Biochemist: The starting design is a nanobody against a bacterial nucleotidyltransferase, or possibly one domain of it.

Target: MERIPVDRLVEICRAHGTKSVALFGSVVRGDAGPDSDIDVLVEFGRPVGLLALVRLERELSEAMGRDVDLLTSDAISPHLRDEILRSRQVVYEATG

Starting nanobody: QVQLQESGGGLVQAGGSLRLSCAASGYTSYIAIMGWYRQAPGKEREFVAAILYNGNADYADSVKGRFTISRDNAKNTVYLQMNSLKPEDTAVYYCAAGRSALSSSKYWGQGTQVTVSS

Modelled complex:
Amino acid sequence: MERIPVDRLVEICRAHGTKSVALFGSVVRGDAGPDSDIDVLVEFGRPVGLLALVRLERELSEAMGRDVDLLTSDAISPHLRDEILRSRQVVYEATG
Amino acid sequence: QVQLQESGGGLVQAGGSLRLSCAASGYTSYIAIMGWYRQAPGKEREFVAAILYNGNADYADSVKGRFTISRDNAKNTVYLQMNSLKPEDTAVYYCAAGRSALSSSKYWGQGTQVTVSS
């Protein structure tokens, strides 16, 4: 978390219409190196297509200067979703 | 960590159909996206279709309406049903899988040849 400009990450995600943003994986556990991927879970307020995910992931990776793995909870296996939800740090969540 | 095994390629006449399969093994519970790319001789590898775990799919414009991607999550297998094939569909088709749409950590199959004769 300390090596991630979270405000900038959230700003970009919000510009793409996300309603929540969380970090997970090695960045949250504190064992990430400077070149480690940034694992990001987002939720959109509406269904989005694959191209929308590609555009957001690309923009995040460019802004962070490192690879971003962008996921949504409804697009991943239940096992992976359960693991992420147990370990994630929510960094943005829109109110109703 | 993930191995991809493609099958179903071959030679077919224009207007015909083929169904490609790609089975994933290994750490498959971490796969969110599976898809197909293709590469014709002298061309760059291009996107064909992809499908998320929840079934949401997207297609290249050149194959919309003719190709259908589907997946069997229990078998960790993705399929590409190719109908109304054209000679310009001739290419090596590669299965791809990963956690995200742009990750450089995508896993690739060895490819399967599809040849469409006029």

Numbering runs sequentially along each chain, with no antibody scheme. How does the binder sit?

Structural biologist: The structures and outcomes here are computed predictions, plausible but untested by experiment. In CDR1, Ser29 and Tyr30 meet the target's Ser77, His79, Leu80 and Glu83. In CDR2, Leu52, Tyr53 and Asn54 lie along the target's Asp74 to Pro78, with Leu52 also touching its Leu50. CDR3 spans the target helix bearing Val54 and Glu57 and an acidic patch that includes Asp39, Asp67 and Asp69. Each trial edits the best design so far, which we call the template.

Biochemist: What happens in the first trial, with valine in place of Ser100?

Structural biologist: Predicted affinity falls. This CDR3 serine hydrogen-bonds to the target's Glu57 and Asp69. Valine has no hydroxyl to offer those carboxylates, which may be why no reliable pose emerges.

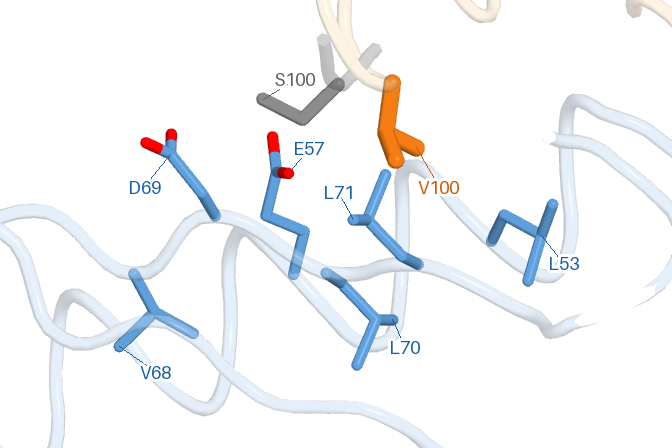
Valine in place of Ser100 near the target's Glu57 and Asp69, with the old side chain gray, the new one orange and target residues blue. The close-ups each come from a single predicted structure, whose polar contacts are dashed; the description keeps to bonds found in a majority of the models.

Biochemist: And proline in place of Ala101, with asparagine in place of Leu102?

Structural biologist: Predicted affinity rises, and this becomes the template. Proline keeps alanine's contact with the target's Val54 and adds Glu57. Asparagine gives up leucine's packing on the target's Val54 and Arg58 but retains the backbone hydrogen bond to Glu57. Elsewhere, the binder's Arg99 gains the target's Leu71, while Ser104 loses its bond to Asp67. Proline may stiffen CDR3 usefully, but the edits aren't separated.

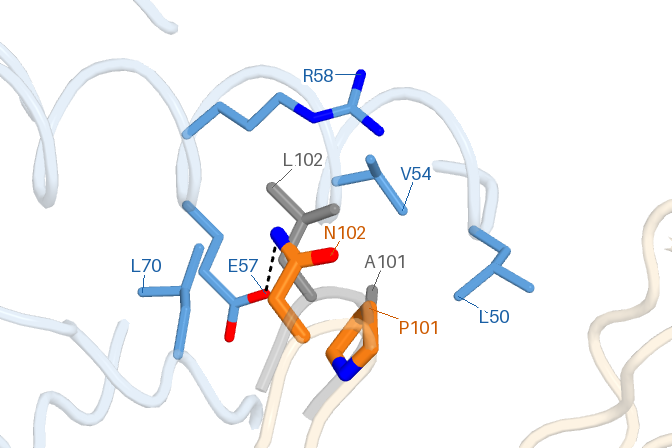
Proline in place of Ala101 and asparagine in place of Leu102, with the target's Val54, Glu57 and Arg58.

Biochemist: What about valine in place of Ile33 and arginine in place of Tyr53?

Structural biologist: There is a steep fall in predicted affinity. Ile33 touches the target's Leu50, while Tyr53 covers its Ala75 to Pro78 and makes a backbone hydrogen bond with Ala75. The variant can't be placed with confidence. Shortening isoleucine or swapping a flat ring for a flexible, charged chain could each spoil the packing.

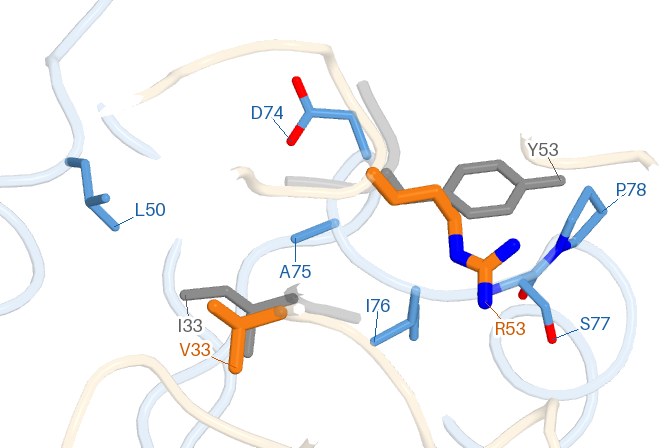
Valine in place of Ile33 and arginine in place of Tyr53, with the target's Leu50 and Asp74 to Pro78.

Biochemist: How does lysine in place of Ser100 do?

Structural biologist: Predicted affinity falls sharply, and the binding mode becomes uncertain. A positive charge might seem to suit the target's Glu57 and Asp69, but serine bonds to them at close range, and lysine is probably too long for that.

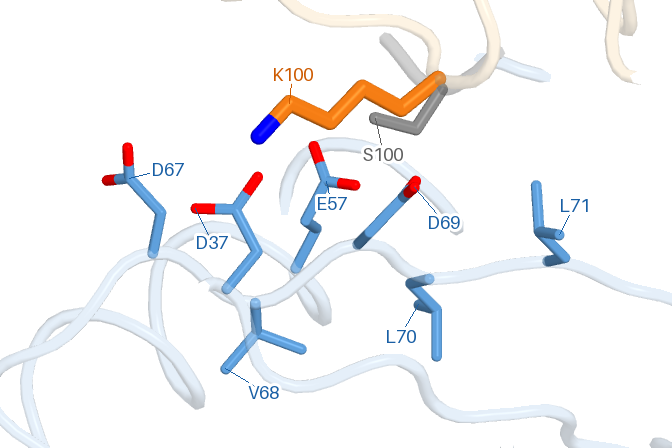
Lysine in place of Ser100, with the target's Glu57 and Asp67 to Leu71.

Biochemist: Suppose we have glycine in place of Leu52 and asparagine in place of Asp58?

Structural biologist: Predicted affinity falls a long way. Both original side chains rest on the target's Leu50, and Leu52 also meets its Ala75. Glycine removes that hydrophobic bridge, a plausible cause, though without a dependable pose or separate trials the blame stays open.

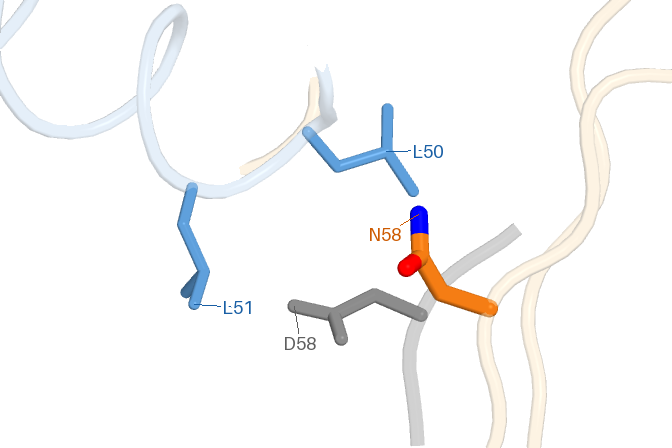
Asparagine in place of Asp58, with the target's Leu50 and Leu51.

Biochemist: Next comes arginine in place of Ser100.

Structural biologist: The fall in predicted affinity is large, and no convincing complex forms. As with lysine, complementary charge apparently can't replace serine's compact fit against the target's Glu57 and Asp69.

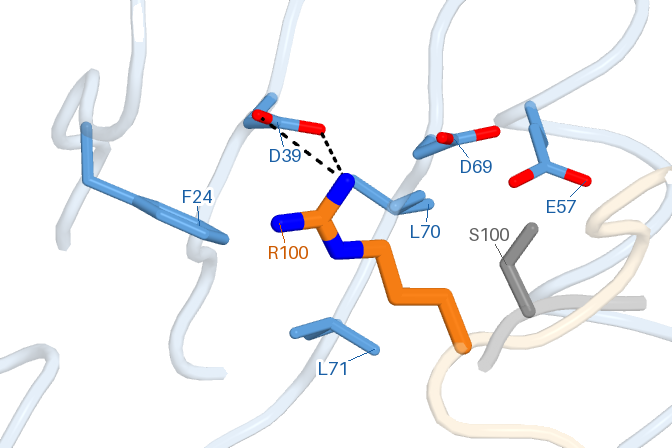
Arginine in place of Ser100, with the target's Asp39, Glu57 and Asp69.

Biochemist: What does aspartate in place of Leu52 do?

Structural biologist: Predicted affinity falls heavily, with no trustworthy pose. Leucine lies against the target's nonpolar Leu50 and Ala75, where a carboxylate would shed water without finding a partner. This edit stands alone, so it argues directly for a hydrophobic side chain here.

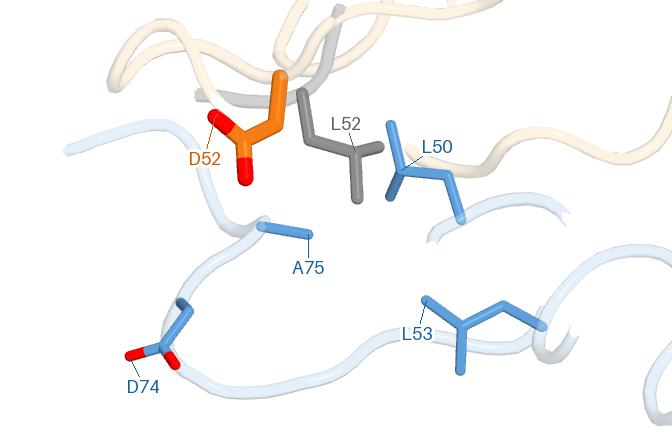
Aspartate in place of Leu52, with the target's Leu50, Leu53, Asp74 and Ala75.

Biochemist: And lysine in place of Asp58?

Structural biologist: Here predicted affinity falls. Lysine touches the target's Leu50 just as aspartate does, while the binder's Arg99 slips off the target's Leu71. The local contacts offer little explanation, so the template keeps aspartate for reasons that remain unclear.

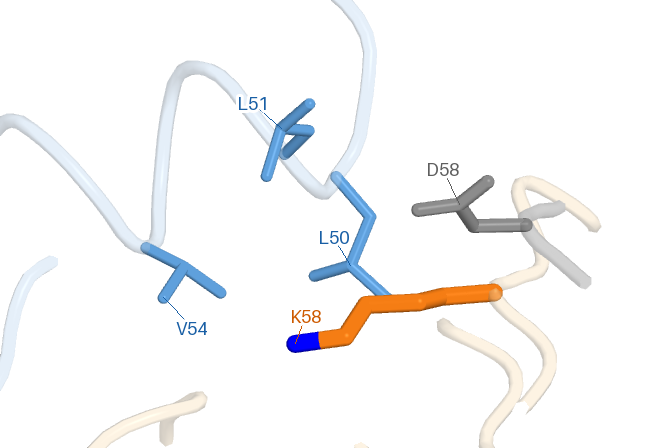
Lysine in place of Asp58, with the target's Leu50, Leu51 and Val54.

Biochemist: In CDR1, what comes of serine in place of Ala32?

Structural biologist: Predicted affinity rises, so serine joins the template. Both residues sit against the target's Ile76, and the only other change is that the binder's Ser100 loses its hydrogen bond to Glu57. The contacts don't account for the gain.

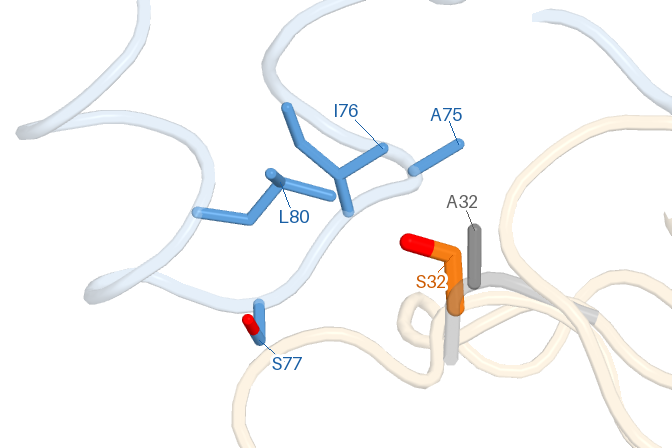
Serine in place of Ala32, with the target's Ala75, Ile76, Ser77 and Leu80.

Biochemist: Then glycine in place of Asp58, together with leucine in place of Ser104?

Structural biologist: The pair brings a rise in predicted affinity and is carried forward. In the template, Asp58 lies against the target's Leu50 and Leu51, whereas glycine only grazes Leu50. Binder position 104 has no lasting contact either way. Removing a charge from beside those leucines may help, which would fit lysine being no remedy, but neither edit is isolated.

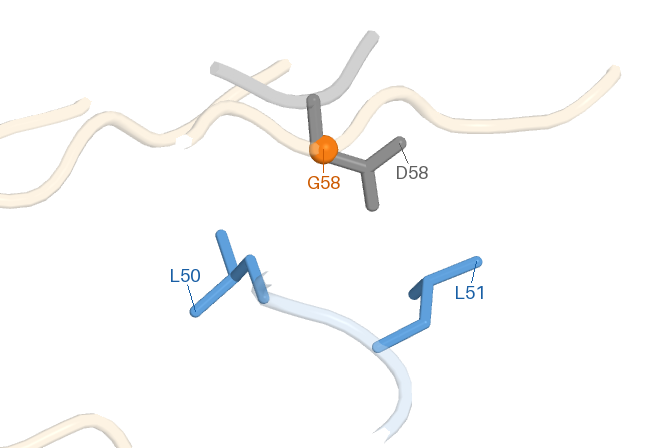
Glycine in place of Asp58, with the target's Leu50 and Leu51.

Biochemist: How about phenylalanine in place of Tyr53 and arginine in place of Ser100?

Structural biologist: Predicted affinity falls far below the template's. Tyrosine's packing on the target's Ile76 to Pro78 and serine's bond to its Asp69 give way to an uncertain pose. Arginine alone has already been very costly, so this says little about phenylalanine.

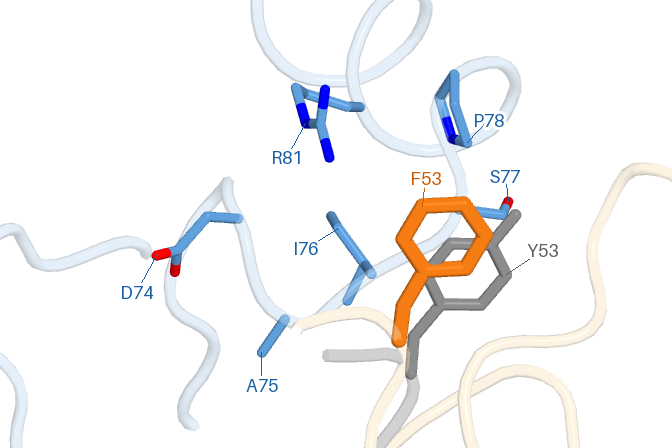
Phenylalanine in place of Tyr53, with the target's Asp74 to Pro78 and Arg81.

Biochemist: What follows from serine in place of Tyr30 and leucine in place of Tyr53?

Structural biologist: A fall in predicted affinity. Tyr30 packs against the target's His79, Leu80 and Glu83 and hydrogen-bonds to His79 and Glu83, while serine holds none of them. Leucine touches the target's Ala75 and Ile76 but misses Ser77, Pro78 and the backbone bond. The binder's Ser32 trades Ile76 for a bond to Ala75's backbone, and CDR3 loses some packing. The smaller side chains probably cover too little surface.

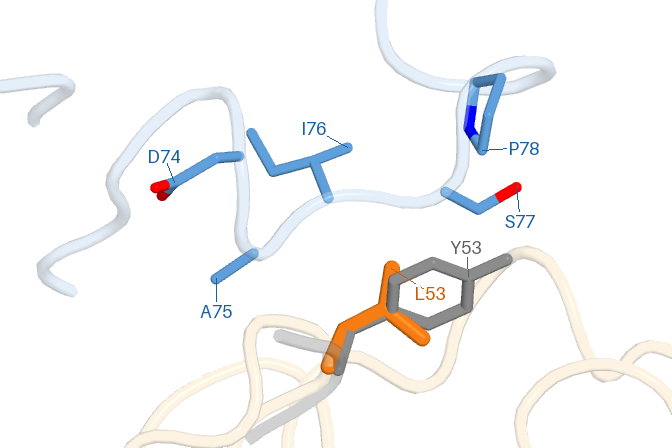
Leucine in place of Tyr53, with the target's Asp74 to Pro78.

Biochemist: And lysine in place of Arg99, with aspartate in place of Pro101?

Structural biologist: Predicted affinity falls with this pair. Lysine preserves arginine's salt bridges to the target's Asp39 and Asp69, though its packing shifts from Leu80 to Asp69 and Leu71. Aspartate keeps the target's Val54, loses proline's contact with Leu53 and puts a negative charge beside Glu57. That repulsion is the likelier cause, and a new bond from the binder's Asn102 to Ser61 doesn't make up the loss.

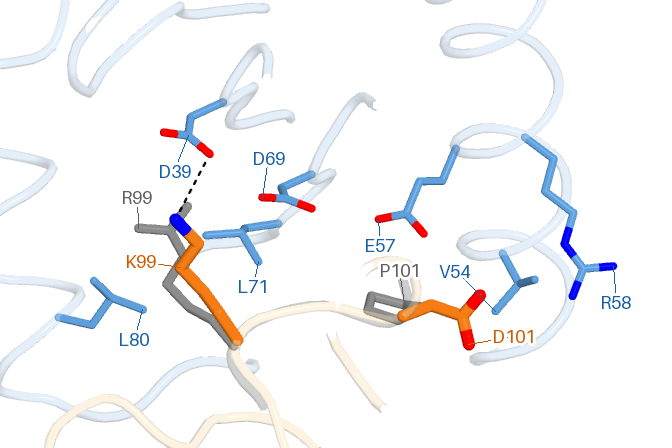
Lysine in place of Arg99 and aspartate in place of Pro101, with the target's Asp39, Val54, Glu57 and Asp69.

Biochemist: What of valine in place of Arg99 and arginine in place of Ser100?

Structural biologist: Predicted affinity falls steeply. Valine scarcely reaches the target's Leu80, and the new arginine takes over the salt bridges to Asp39 and Asp69. CDR2 gains some contact, but the binder's Pro101 moves from the target's Leu53 and Val54 to Ile76, and Tyr30 loses packing on Glu83. Accommodating arginine here seems to displace the loop, salt bridges notwithstanding.

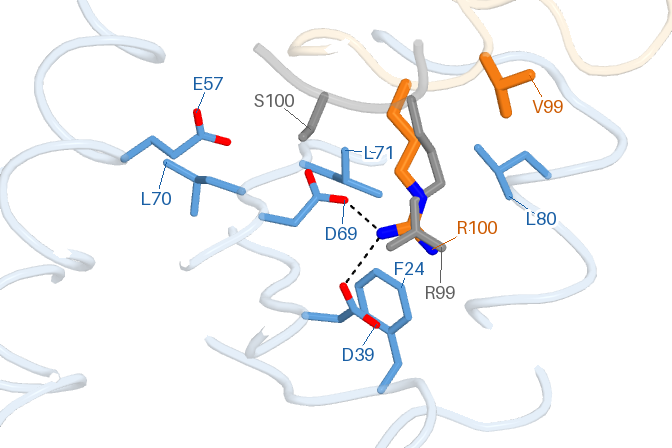
Valine in place of Arg99 and arginine in place of Ser100, with the target's Asp39, Asp69, Leu71 and Leu80.

Biochemist: Now histidine in place of Tyr53 and tyrosine in place of Ser100?

Structural biologist: Again predicted affinity falls sharply, leaving no credible pose. Histidine offers a smaller ring to the target's Ile76 to Pro78. Tyrosine has a hydroxyl, but probably holds it too far out to mimic serine's bond to the target's Asp69. Either could contribute.

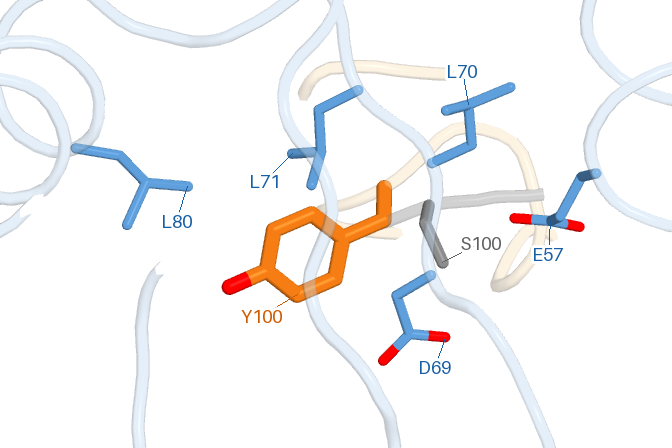
Tyrosine in place of Ser100, with the target's Glu57, Asp69, Leu71 and Leu80.

Biochemist: How do phenylalanine in place of Tyr30 and isoleucine in place of Arg99 fare?

Structural biologist: Predicted affinity holds about level, and the template stays. Phenylalanine keeps the packing on the target's His79, Leu80 and Glu83 without the hydrogen bonds. Isoleucine forfeits the salt bridges but lies against the target's Asp69, Leu71 and Leu80, while the binder's Ser32 leaves Ile76. Nonpolar contact may be offsetting the polar losses.

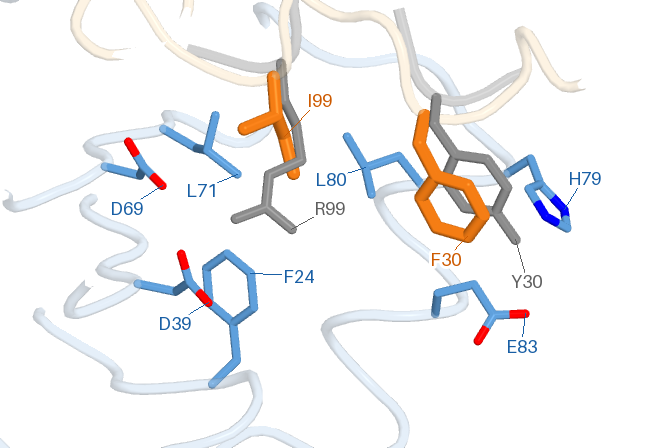
Phenylalanine in place of Tyr30 and isoleucine in place of Arg99, with the target's Asp69, Leu71, Leu80 and Glu83.

Biochemist: And phenylalanine in place of Arg99, with glycine in place of Ser105?

Structural biologist: Predicted affinity rises, and both edits enter the template. The ring exchanges arginine's salt bridges for packing on the target's Phe24, Asp69 and Leu71, keeping Leu80. The binder's Tyr53 adds packing on Ala75, and Pro101 loses the target's Leu53. Position 105 makes no sustained contact before or after, so filling this largely hydrophobic patch is the likely benefit, though glycine could affect the loop.

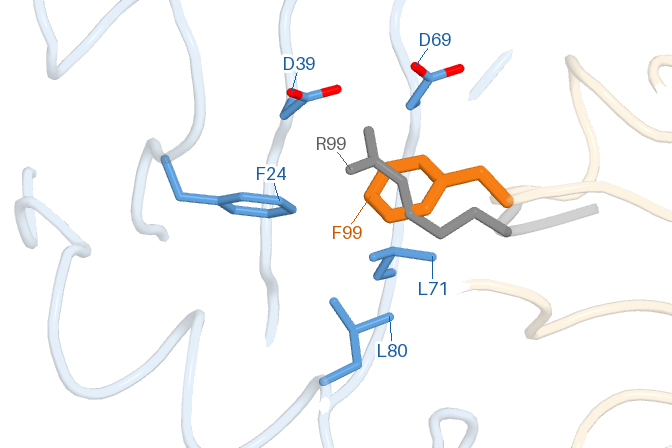
Phenylalanine in place of Arg99, with the target's Phe24, Asp39, Asp69, Leu71 and Leu80.

Biochemist: What happens with phenylalanine in place of Tyr30 and alanine in place of Tyr53?

Structural biologist: Predicted affinity falls. Phenylalanine keeps the target's Leu80 but loses Glu83. Alanine touches only the target's Ala75, giving up the backbone bond and Ile76 to Pro78. Since phenylalanine appeared earlier in a neutral pair, I suspect the alanine more.

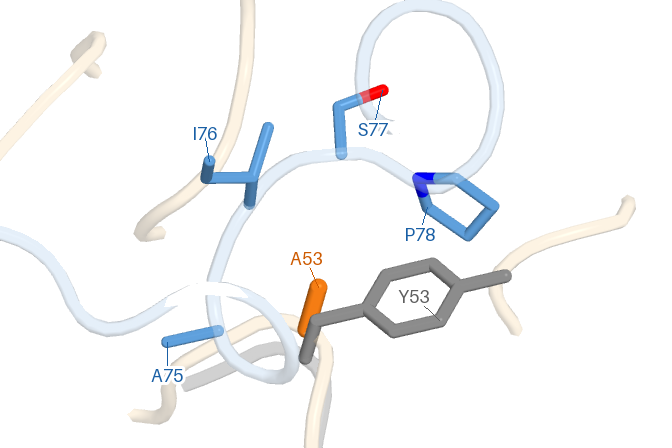
Alanine in place of Tyr53, with the target's Ala75 to Pro78.

Biochemist: And lysine in place of Ser103?

Structural biologist: With this edit predicted affinity rises, and lysine is kept. Serine merely brushes the target's Asp69, whereas lysine forms salt bridges with its Asp37, Asp67 and Asp69. The binder's Asn102 also gains hydrogen bonds to the target's Ser61 and the Val68 backbone. This position seems to have the room and direction to deliver a long, positive side chain into the acidic patch.

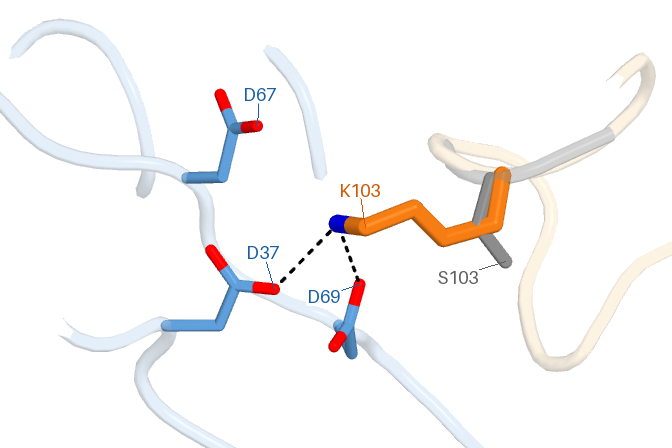
Lysine in place of Ser103, with the target's Asp37, Asp67 and Asp69.

Biochemist: Which design is best overall?

Structural biologist: The one from that last trial, which carries Ser32, Gly58, Phe99, Pro101, Asn102, Lys103, Leu104 and Gly105. Its predicted affinity is far above the starting design's, and its interface is modelled with confidence.

Final nanobody: QVQLQESGGGLVQAGGSLRLSCAASGYTSYISIMGWYRQAPGKEREFVAAILYNGNAGYADSVKGRFTISRDNAKNTVYLQMNSLKPEDTAVYYCAAGFSPNKLGKYWGQGTQVTVSS

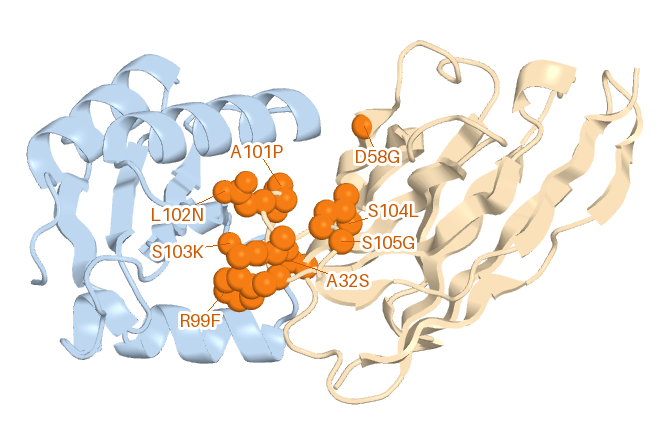
The final complex, with the target pale blue, the binder pale orange and side chains that differ from the start as orange spheres.

Biochemist: So what does this target want from a binder?

Structural biologist: The predictions favor hydrophobic Leu52 against the target's Leu50 and Ala75, and aromatic rings at binder positions 30 and 53, facing Leu80 and Glu83 and the Ala75 to Pro78 loop respectively. In CDR3, they favor small Ser100 bonded to the target's Asp69 and positive Lys103 reaching its aspartate cluster. From paired edits, and so less certainly, they favor Phe99 against the target's Phe24, Leu71 and Leu80, Pro101 and Asn102 along the Glu57 helix, and glycine at binder position 58.

They disfavor replacing the binder's Ser100, especially with something large, putting aspartate at 52 or lysine at 58, and probably shrinking Tyr53 or placing an acid at 101. An acidic target surface doesn't reward positive charge everywhere: the same lysine raises predicted affinity at position 103 and sharply lowers it at 100.